# Fitting a nanobody to a bacterial N-acetyltransferase

How does a binder grip a surface that is both oily and charged? The site on this bacterial N-acetyltransferase combined an exposed aromatic ring, small polar groups and acidic side chains. Covering such a patch displaces water, so buried polar groups need new partners.

The target: MDKDVPDRRGDDDENAQAVLHHEREYVTADGAVFPRKVEIEIREMEVDDIPAVFHLGEEIFTASETPTLYRTWDEFEITSLFNADQEYCFVAEMDDQLVGFALGTTVTKRKSAWKYGYLIWLGVSPKHQRQGIANRLFDHFEDKMTEEGVRIFMVDTEASNISALEFFKKRGFGNPEEHIYLSMNPKTYEQEKRKQQLAARKHKNGVNNHNENGHTAEST

The starting nanobody: QVQLVESGGGLVQAGGSLRLSCAASGFTGTIISMGWYRQAPGKEREFVAAISSKDGSPYYADSVKGRFTISRDNAKNTVYLQMNSLKPEDTAVYYCAVLVKREGGPIPFFKYWGQGTQVTVSS

Here is the predicted structure of the unmutated complex.
């Protein structure tokens, strides 16, 4: 609440003695009221957090923006990670509401003396972005894993997720490896094969290459 | 080849009980959790219960808490769902699920599904 309220007068200014009262909730000369800062707490996840974490992830991982994460986000996996590796699961709270989470696990590979840390899920409420929550979640995650002997951290994200790639690069992740996922729907595949076979017959039966622009230009 | 063999489904009157079981075999890695989902006609599949293979800690959906009990036999890689006080709205296909933690590769967890077993609760 500032003293200089010339152009921000709302509406209700007729009580203004208001600048004094209104602004009674404005700041007085001797009773300046600072807005209470909302503190963000990072803590270990508890069993009672599971429903809130699941529902928060439903808000974060949408079919339009993160289709792979949307399709794989489910309550069984969250409860399973929590049950197996509770000490590597963290939540962020603001005003007693969950606003973020980091869920991970460790793996000790048989022929390696090294313990590997995997960050499986990292999410922050869309309403609370750009407040450093992801960094603070990752700090707690990294500190705990380092304390437990993790030497190599692993994460994966969609290649099109530039924001996530930049975040992890700033955290020291490098040496990216791309993976290609391919799928085939047999019914769709057979339909396309029949279209191509029909187009090939029309091409053979009716036109040479210079005149093949009529009705045989069907899509395939 | 991973197999999840479910049994124990059937027809029961409201207020009755059923016990489902699911045995897992053929996987590589360590089972970390086993659980159950269900899907009623025309509805999305919903979570029912899960149990940790590490310490046996159970977790239940609110709709079944107090009526269903999940348990496990780690030596047999088998999970059980004791369903008591059954209601017509519990009618669904029940699916077993298993989460396995594996060494190596970029993905440490793999989830497997059973084929489902029908539970029908008549009024």
């Amino acid at each position: 609440m500032d003293k200089d309220v010339p152009d921000r007068r709302g509406d209700d200014d007729e009580n203004a003695q208001a600048v004094l009262h209104h602004e009674r909730e404005y700041v007085t000369a001797d009773g300046a009221v600072f807005p209470r800062k909302v503190e963000i707490e990072i803590r270990e996840m508890e069993v009672d957090d599971i429903p809130a974490v699941f529902h928060l992830g439903e808000e974060i991982f949408t079919a339009s923006e993160t289709p792979t994460l949307y399709r794989t986000w489910d309550e069984f996996e969250i409860t399973s990670l929590f049950n197996a590796d509770q000490e590597y699961c963290f939540v962020a709270e603001m005003d007693d509401q969950l606003v973020g989470f980091a869920l991970g696990t460790t793996v000790t590979k048989r022929k390696s003396a090294w313990k590997y840390g995997y960050l499986i899920w990292l999410g922050v409420s869309p309403k609370h972005q750009r407040q450093g929550i992801a960094n603070r979640l990752f700090d707690h995650f990294e500190d705990k894993m380092t304390e437990e002997g993790v030497r190599i951290f692993m994460v994966d994200t969609e290649a099109s997720n530039i924001s996530a790639l930049e975040f992890f690069k700033k955290r020291g992740f490098g040496n990216p490896e791309e993976h290609i996922y391919l799928s085939m729907n047999p019914k769709t595949y057979e339909q396309e094969k029949r279209k191509q076979q029909l187009a090939a017959r029309k091409h053979k039966n009716g036109v040479n290459n210079h005149n093949e622009n009529g009705h045989t230009a069907e899509s395939t | 080849q991973v197999q999840l063999v479910e049994s124990g489904g059937g027809l029961v009157q409201a207020g009755g009980s059923l016990r489902l079981s699911c045995a897992a075999s053929g996987f590589t890695g360590t089972i970390i959790s086993m659980g159950w989902y269900r899907q009623a006609p025309g509805k999305e599949r919903e979570f029912v219960a899960a149990i940790s293979s590490k310490d046996g800690s159970p977790y239940y959906a609110d709709s079944v808490k107090g009526r269903f009990t999940i348990s496990r036999d780690n030596a047999k890689n088998t999970v059980y769902l004791q369903m008591n006080s059954l209601k017509p709205e519990d009618t669904a296909v029940y699916y077993c699920a298993v989460l396995v933690k594996r060494e190596g590769g970029p993905i440490p967890f793999f989830k497997y599904w059973g084929q489902g077993t029908q539970v029908t609760v008549s009024s």

None of these binders was made or assayed; structures and outcomes alike were computed. Residues are numbered sequentially along each chain, without an antibody scheme. Every substitution was in the binder, and each design was built on and compared with the template, the best design so far.

## CDR1 and the target's helical face

The first design made S33N. Serine had rested against target F76 and S80, hydrogen-bonding to the latter. The prediction was a gain in affinity, and this became the template. Asparagine hydrogen-bonded to target T79, S80 and N83, probably because its amide reached farther and could both donate and accept.

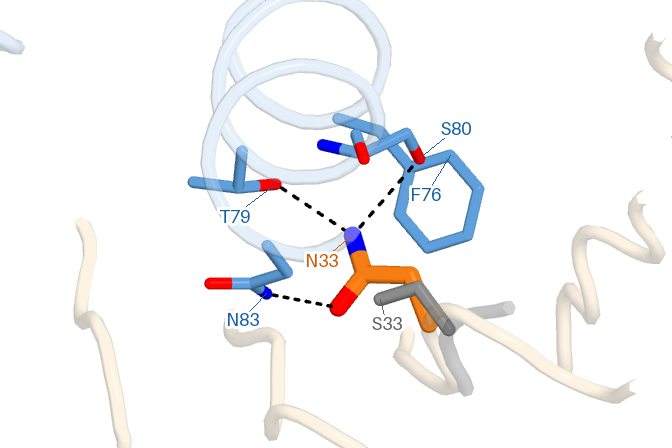
S33N beside target F76, T79, S80 and N83, with the old side chain gray, the new one orange and target residues blue. The close-ups each come from a single predicted structure, whose polar contacts are dashed; a bond that most other predictions lack is treated as absent in the text.

Next came G35D with G105H. G35 had grazed target F76, and G105 had brushed target V107, K109 and Y118. One would expect this variant to bind far more weakly. No reliable bound arrangement emerged; either new side chain may have lacked room.

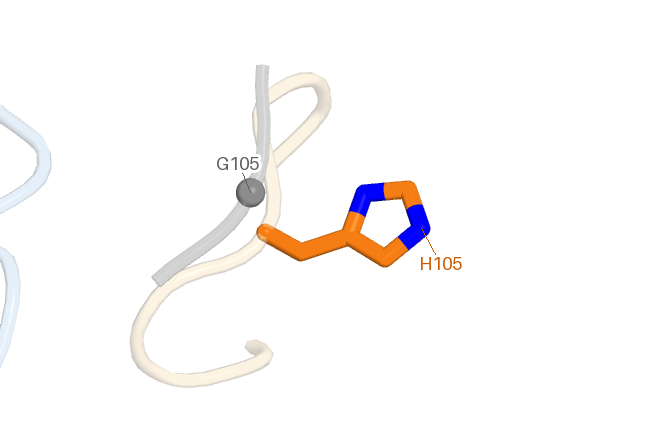
G105H laid onto the template's pose, with no target residue close enough to draw.

## CDR3 and its surroundings

L99K, R102S and P106G arrived together. L99 had leaned on target F76 and S80, R102 had skimmed target V107, and P106's backbone had hydrogen-bonded to target Y118. The trio seemed to help predicted binding and was carried forward. K99 kept leucine's contacts and added a salt bridge to target E77, S102 made no lasting contact, and G106 kept the backbone bond. Lysine's oily stem and charged tip plausibly suited this spot, though no substitution was isolated.

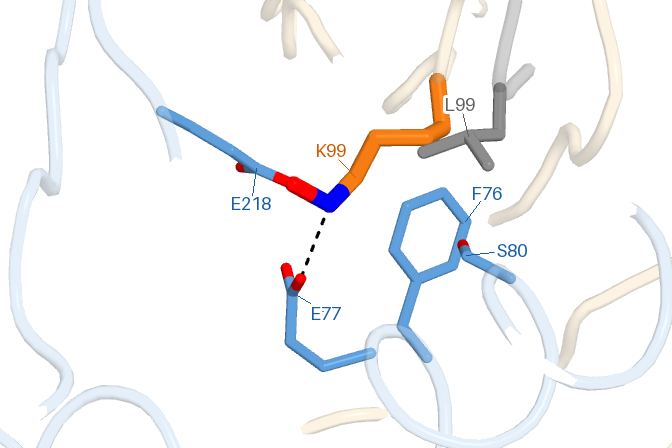
L99K with target F76, E77, S80 and E218.

I107L was paired with F110G. I107 had only brushed target Y118 and S219, while F110 had no persistent contact. Essentially no effect on affinity was predicted, and the template stayed. The binder shifted and neither new residue engaged the target, suggesting that both positions were peripheral.

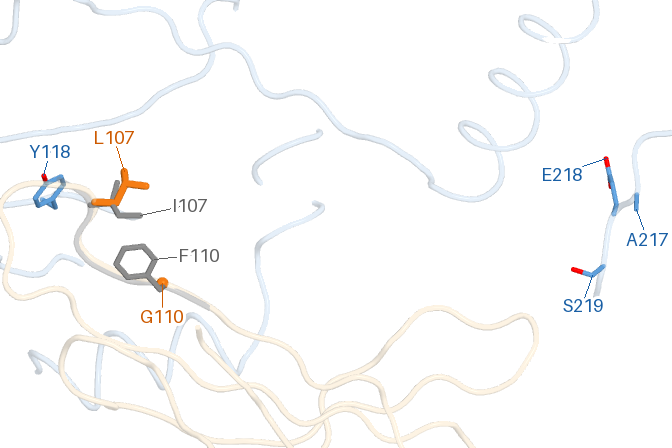
I107L and F110G with target Y118, A217, E218 and S219.

## Around target F76

A97W and V98F altered a residue that lay against target F76 and one that scarcely reached it. This binder was predicted to stick far worse than the template. It found no convincing docked position, perhaps because the large rings crowded the space F76 occupied.

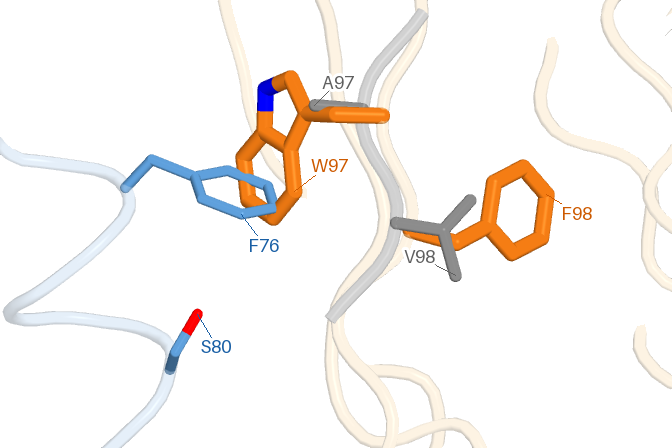
A97W and V98F laid onto the template's pose, with target F76 and S80.

G35L came with Y112P. The glycine had lightly touched target F76; the tyrosine had no stable target contact. The computed result was a large loss in affinity. The binding geometry was uncertain: leucine could have obstructed F76, or proline could have distorted the base of CDR3.

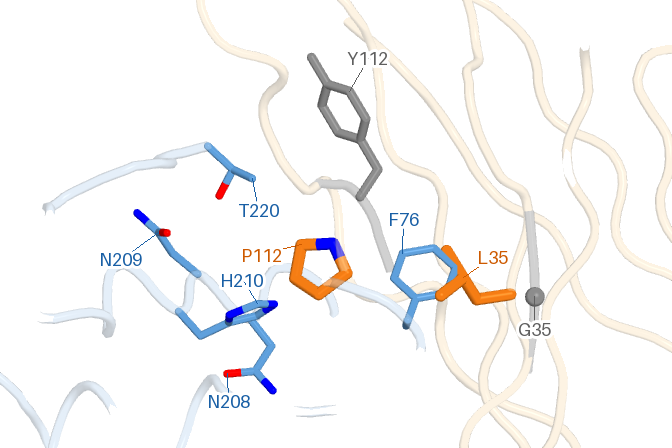
Y112P and G35L laid onto the template's pose, with target F76, N208, N209, H210 and T220.

G35N then changed that glycine beside target F76 alone. One would expect much weaker binding from this design, which yielded no dependable complex. Acidic, oily and neutral polar replacements had now all fared badly, though only this one in isolation. The likely requirement was the empty space glycine leaves.

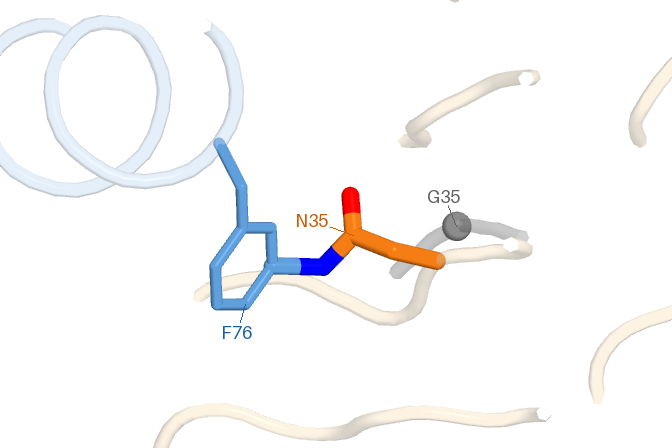
G35N beside target F76.

## The target's strands and the helical rim

P108E replaced a proline nestled against target T105 and Y118. It seemed to hurt modelled binding. Glutamate held no steady contact, the binder moved, and G106 lost its backbone bond to target Y118. Proline had probably supplied both a nonpolar surface and a useful bend.

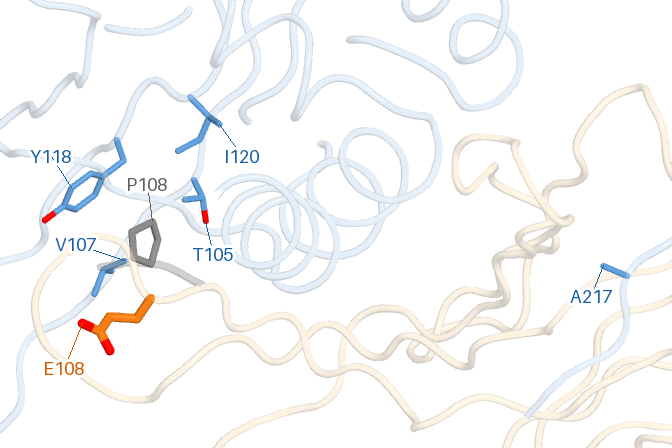
P108E with target T105, V107, Y118, I120 and A217.

I32V was combined with G106E. I32 had touched target S80 and A84, and G106 had bonded to target Y118 through its backbone. The predicted effect on affinity was beneficial, making this the template. V32 retained only A84, while E106 kept the backbone bond and formed a salt bridge with target K109. Binder G104 also gained a backbone-to-backbone hydrogen bond with target R110. Better anchoring at this basic loop may explain the gain, but valine's share was unresolved.

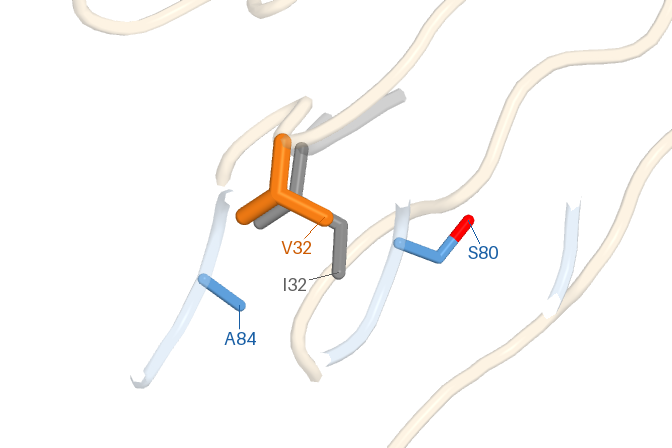
I32V with target S80 and A84.

## CDR1, CDR2 and the polar patch

N33Q accompanied A97L. N33 had hydrogen-bonded to target T79, S80, N83 and the F76 backbone, while A97 had touched the F76 ring. This binder was expected to hold on less well than the template. Q33 bonded to the same residues and L97 still met F76, but the binder shifted and its Y59 left target P51 and E75. The extra bulk may have disturbed the fit.

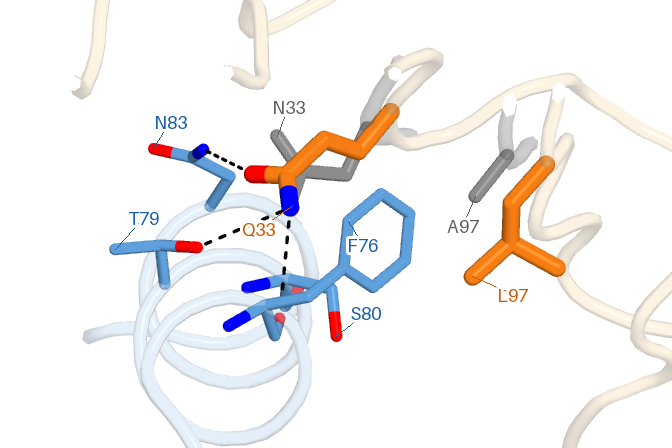
N33Q and A97L with target F76, T79, S80 and N83.

A50P, S52Q and Y59R reworked CDR2. A50 had contacted target F76, S52 target N83, and Y59 target I50, P51, E75 and T79. The prediction was a steep loss in affinity. P50 lost F76, and Q52 only grazed T79 and N83. R59 kept P51 and formed a salt bridge with E75, but binder N33 lost its bonds to T79 and N83. The charge pair apparently could not repay the lost fit.

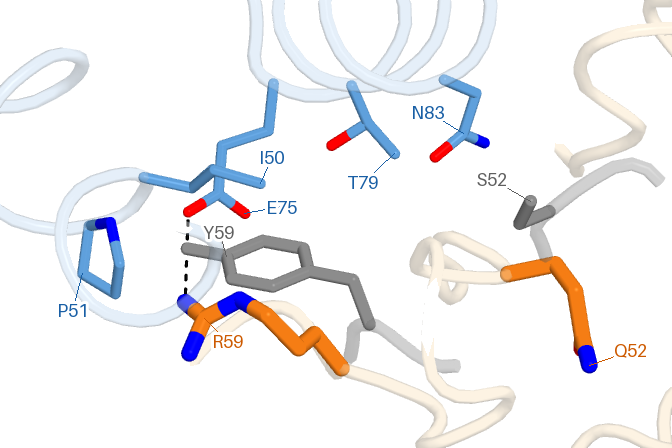
Y59R and S52Q with target I50, P51, E75, T79 and N83.

N33D with Y59R changed the amide bonded to target T79, S80 and N83, and the ring spanning target I50, P51, E75 and T79. One would expect a far looser grip from this pair. D33 lost T79, R59 touched only I50, and binder A97 left target F76. Either the new acid or the missing ring could have been responsible.

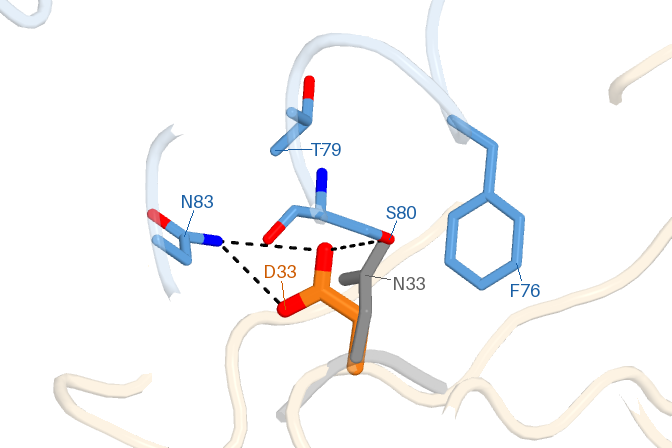
N33D, with the old binder laid onto the new pose, beside target F76, T79, S80 and N83.

N33S, S52N and Y59F revisited that amide, the serine against target N83, and the same ring. Together they seemed to hurt predicted binding badly. S33 lost target T79 and the bond to the F76 backbone, N52 hydrogen-bonded to N83, and F59 kept tyrosine's contacts. Undoing S33N probably contributed, although the others could not be cleared.

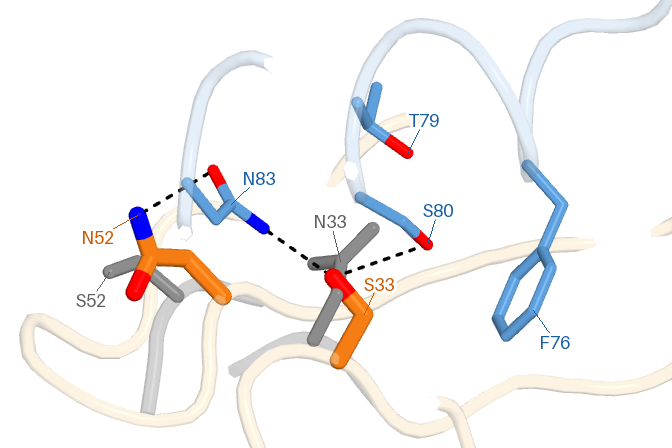
N33S and S52N with target F76, T79, S80 and N83.

N33D was then tried alone, at the residue bonded to target T79, S80, N83 and the F76 backbone. Its computed effect on affinity was strongly detrimental. Aspartate kept the first three partners but could not donate to the F76 backbone, and the binder's links to target K109 and R110 disappeared. Burying a negative charge near target E75 and E77 was probably costly.

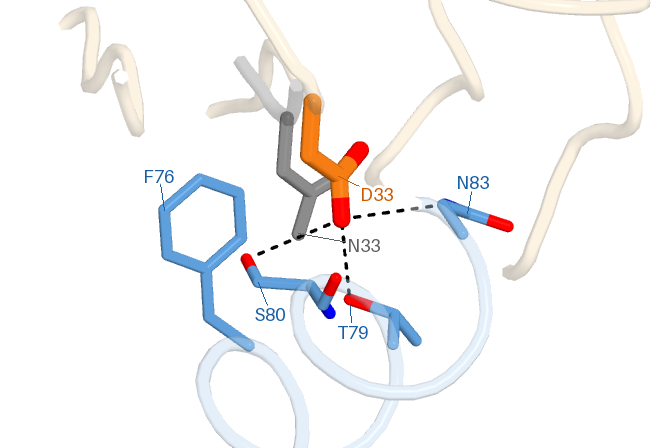
N33D with target F76, T79, S80 and N83.

Y59H swapped the ring lying across target I50, P51, E75 and T79. This binder was predicted to stick about as well as the template, which was retained. Histidine covered the same residues, suggesting that a flat ring mattered more than tyrosine's hydroxyl.

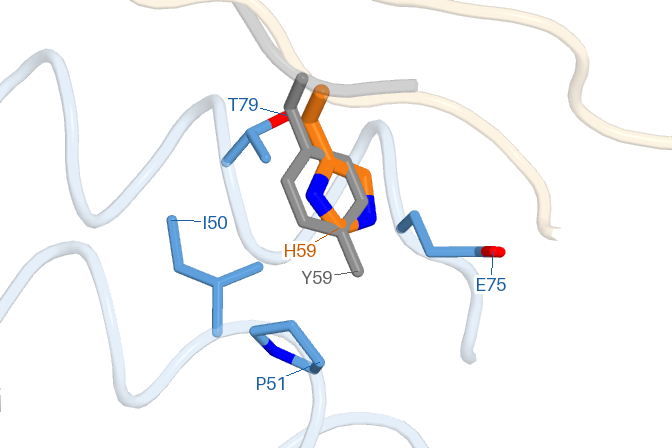
Y59H with target I50, P51, E75 and T79.

I51V and S52E changed neighbors of target N83, which I51 had grazed and S52 had rested on. A large loss in affinity was predicted. V51 lost contact, E52 stayed against N83, and the binder shifted, breaking its N33 bond to N83. Glutamate's length or charge may have been disruptive, but it was not tested alone.

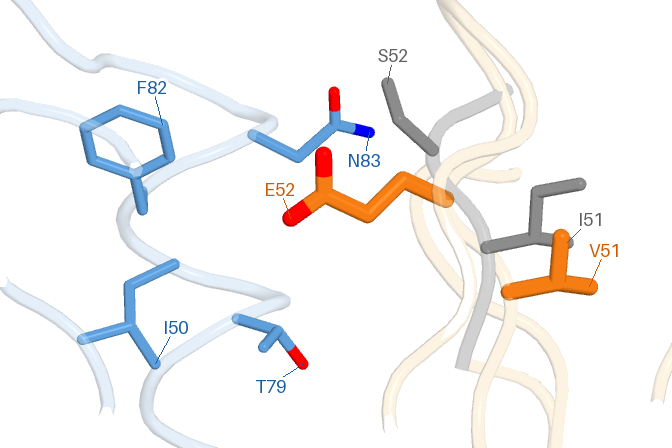
S52E and I51V with target I50, T79, F82 and N83.

## What this surface wants

The best design came from the I32V and G106E step. It differed from the start by I32V, S33N, L99K, R102S and P106E, and had a confidently modelled interface with far better predicted binding.

Its sequence: QVQLVESGGGLVQAGGSLRLSCAASGFTGTIVNMGWYRQAPGKEREFVAAISSKDGSPYYADSVKGRFTISRDNAKNTVYLQMNSLKPEDTAVYYCAVKVKSEGGEIPFFKYWGQGTQVTVSS

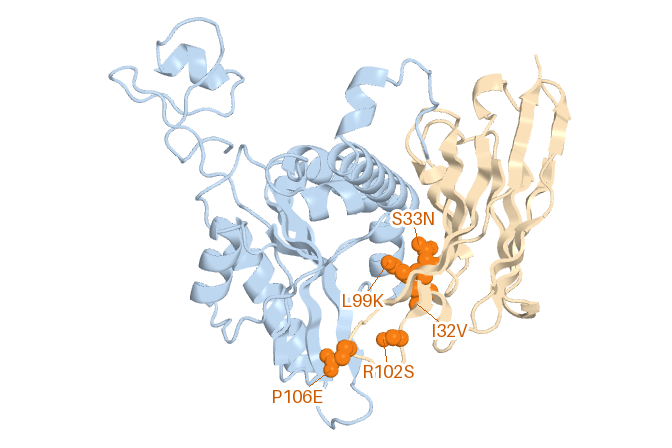
The final complex, target pale blue and binder pale orange, with side chains that differ from the start as orange spheres.

The predictions favor a roomy cradle for target F76, lined by binder Y37, F47, A50 and A97, with glycine at 35. They favor asparagine's neutral amide at binder position 33 for target T79, S80 and N83, a flat ring at 59, and proline at 108 against target T105 and Y118. Binder F109 covered target L81 and A84 but was never varied.

The preferred design also matched charges locally: binder K99 and K111 with target E77, binder K101 with target D85, and binder E106 with target K109, though none was tested alone. The predictions argue against a side chain at 35 and an acid at 33 or 108. Less firmly, since these substitutions came in groups, they discourage bulk at 97, larger residues at 52 and arginine at 59.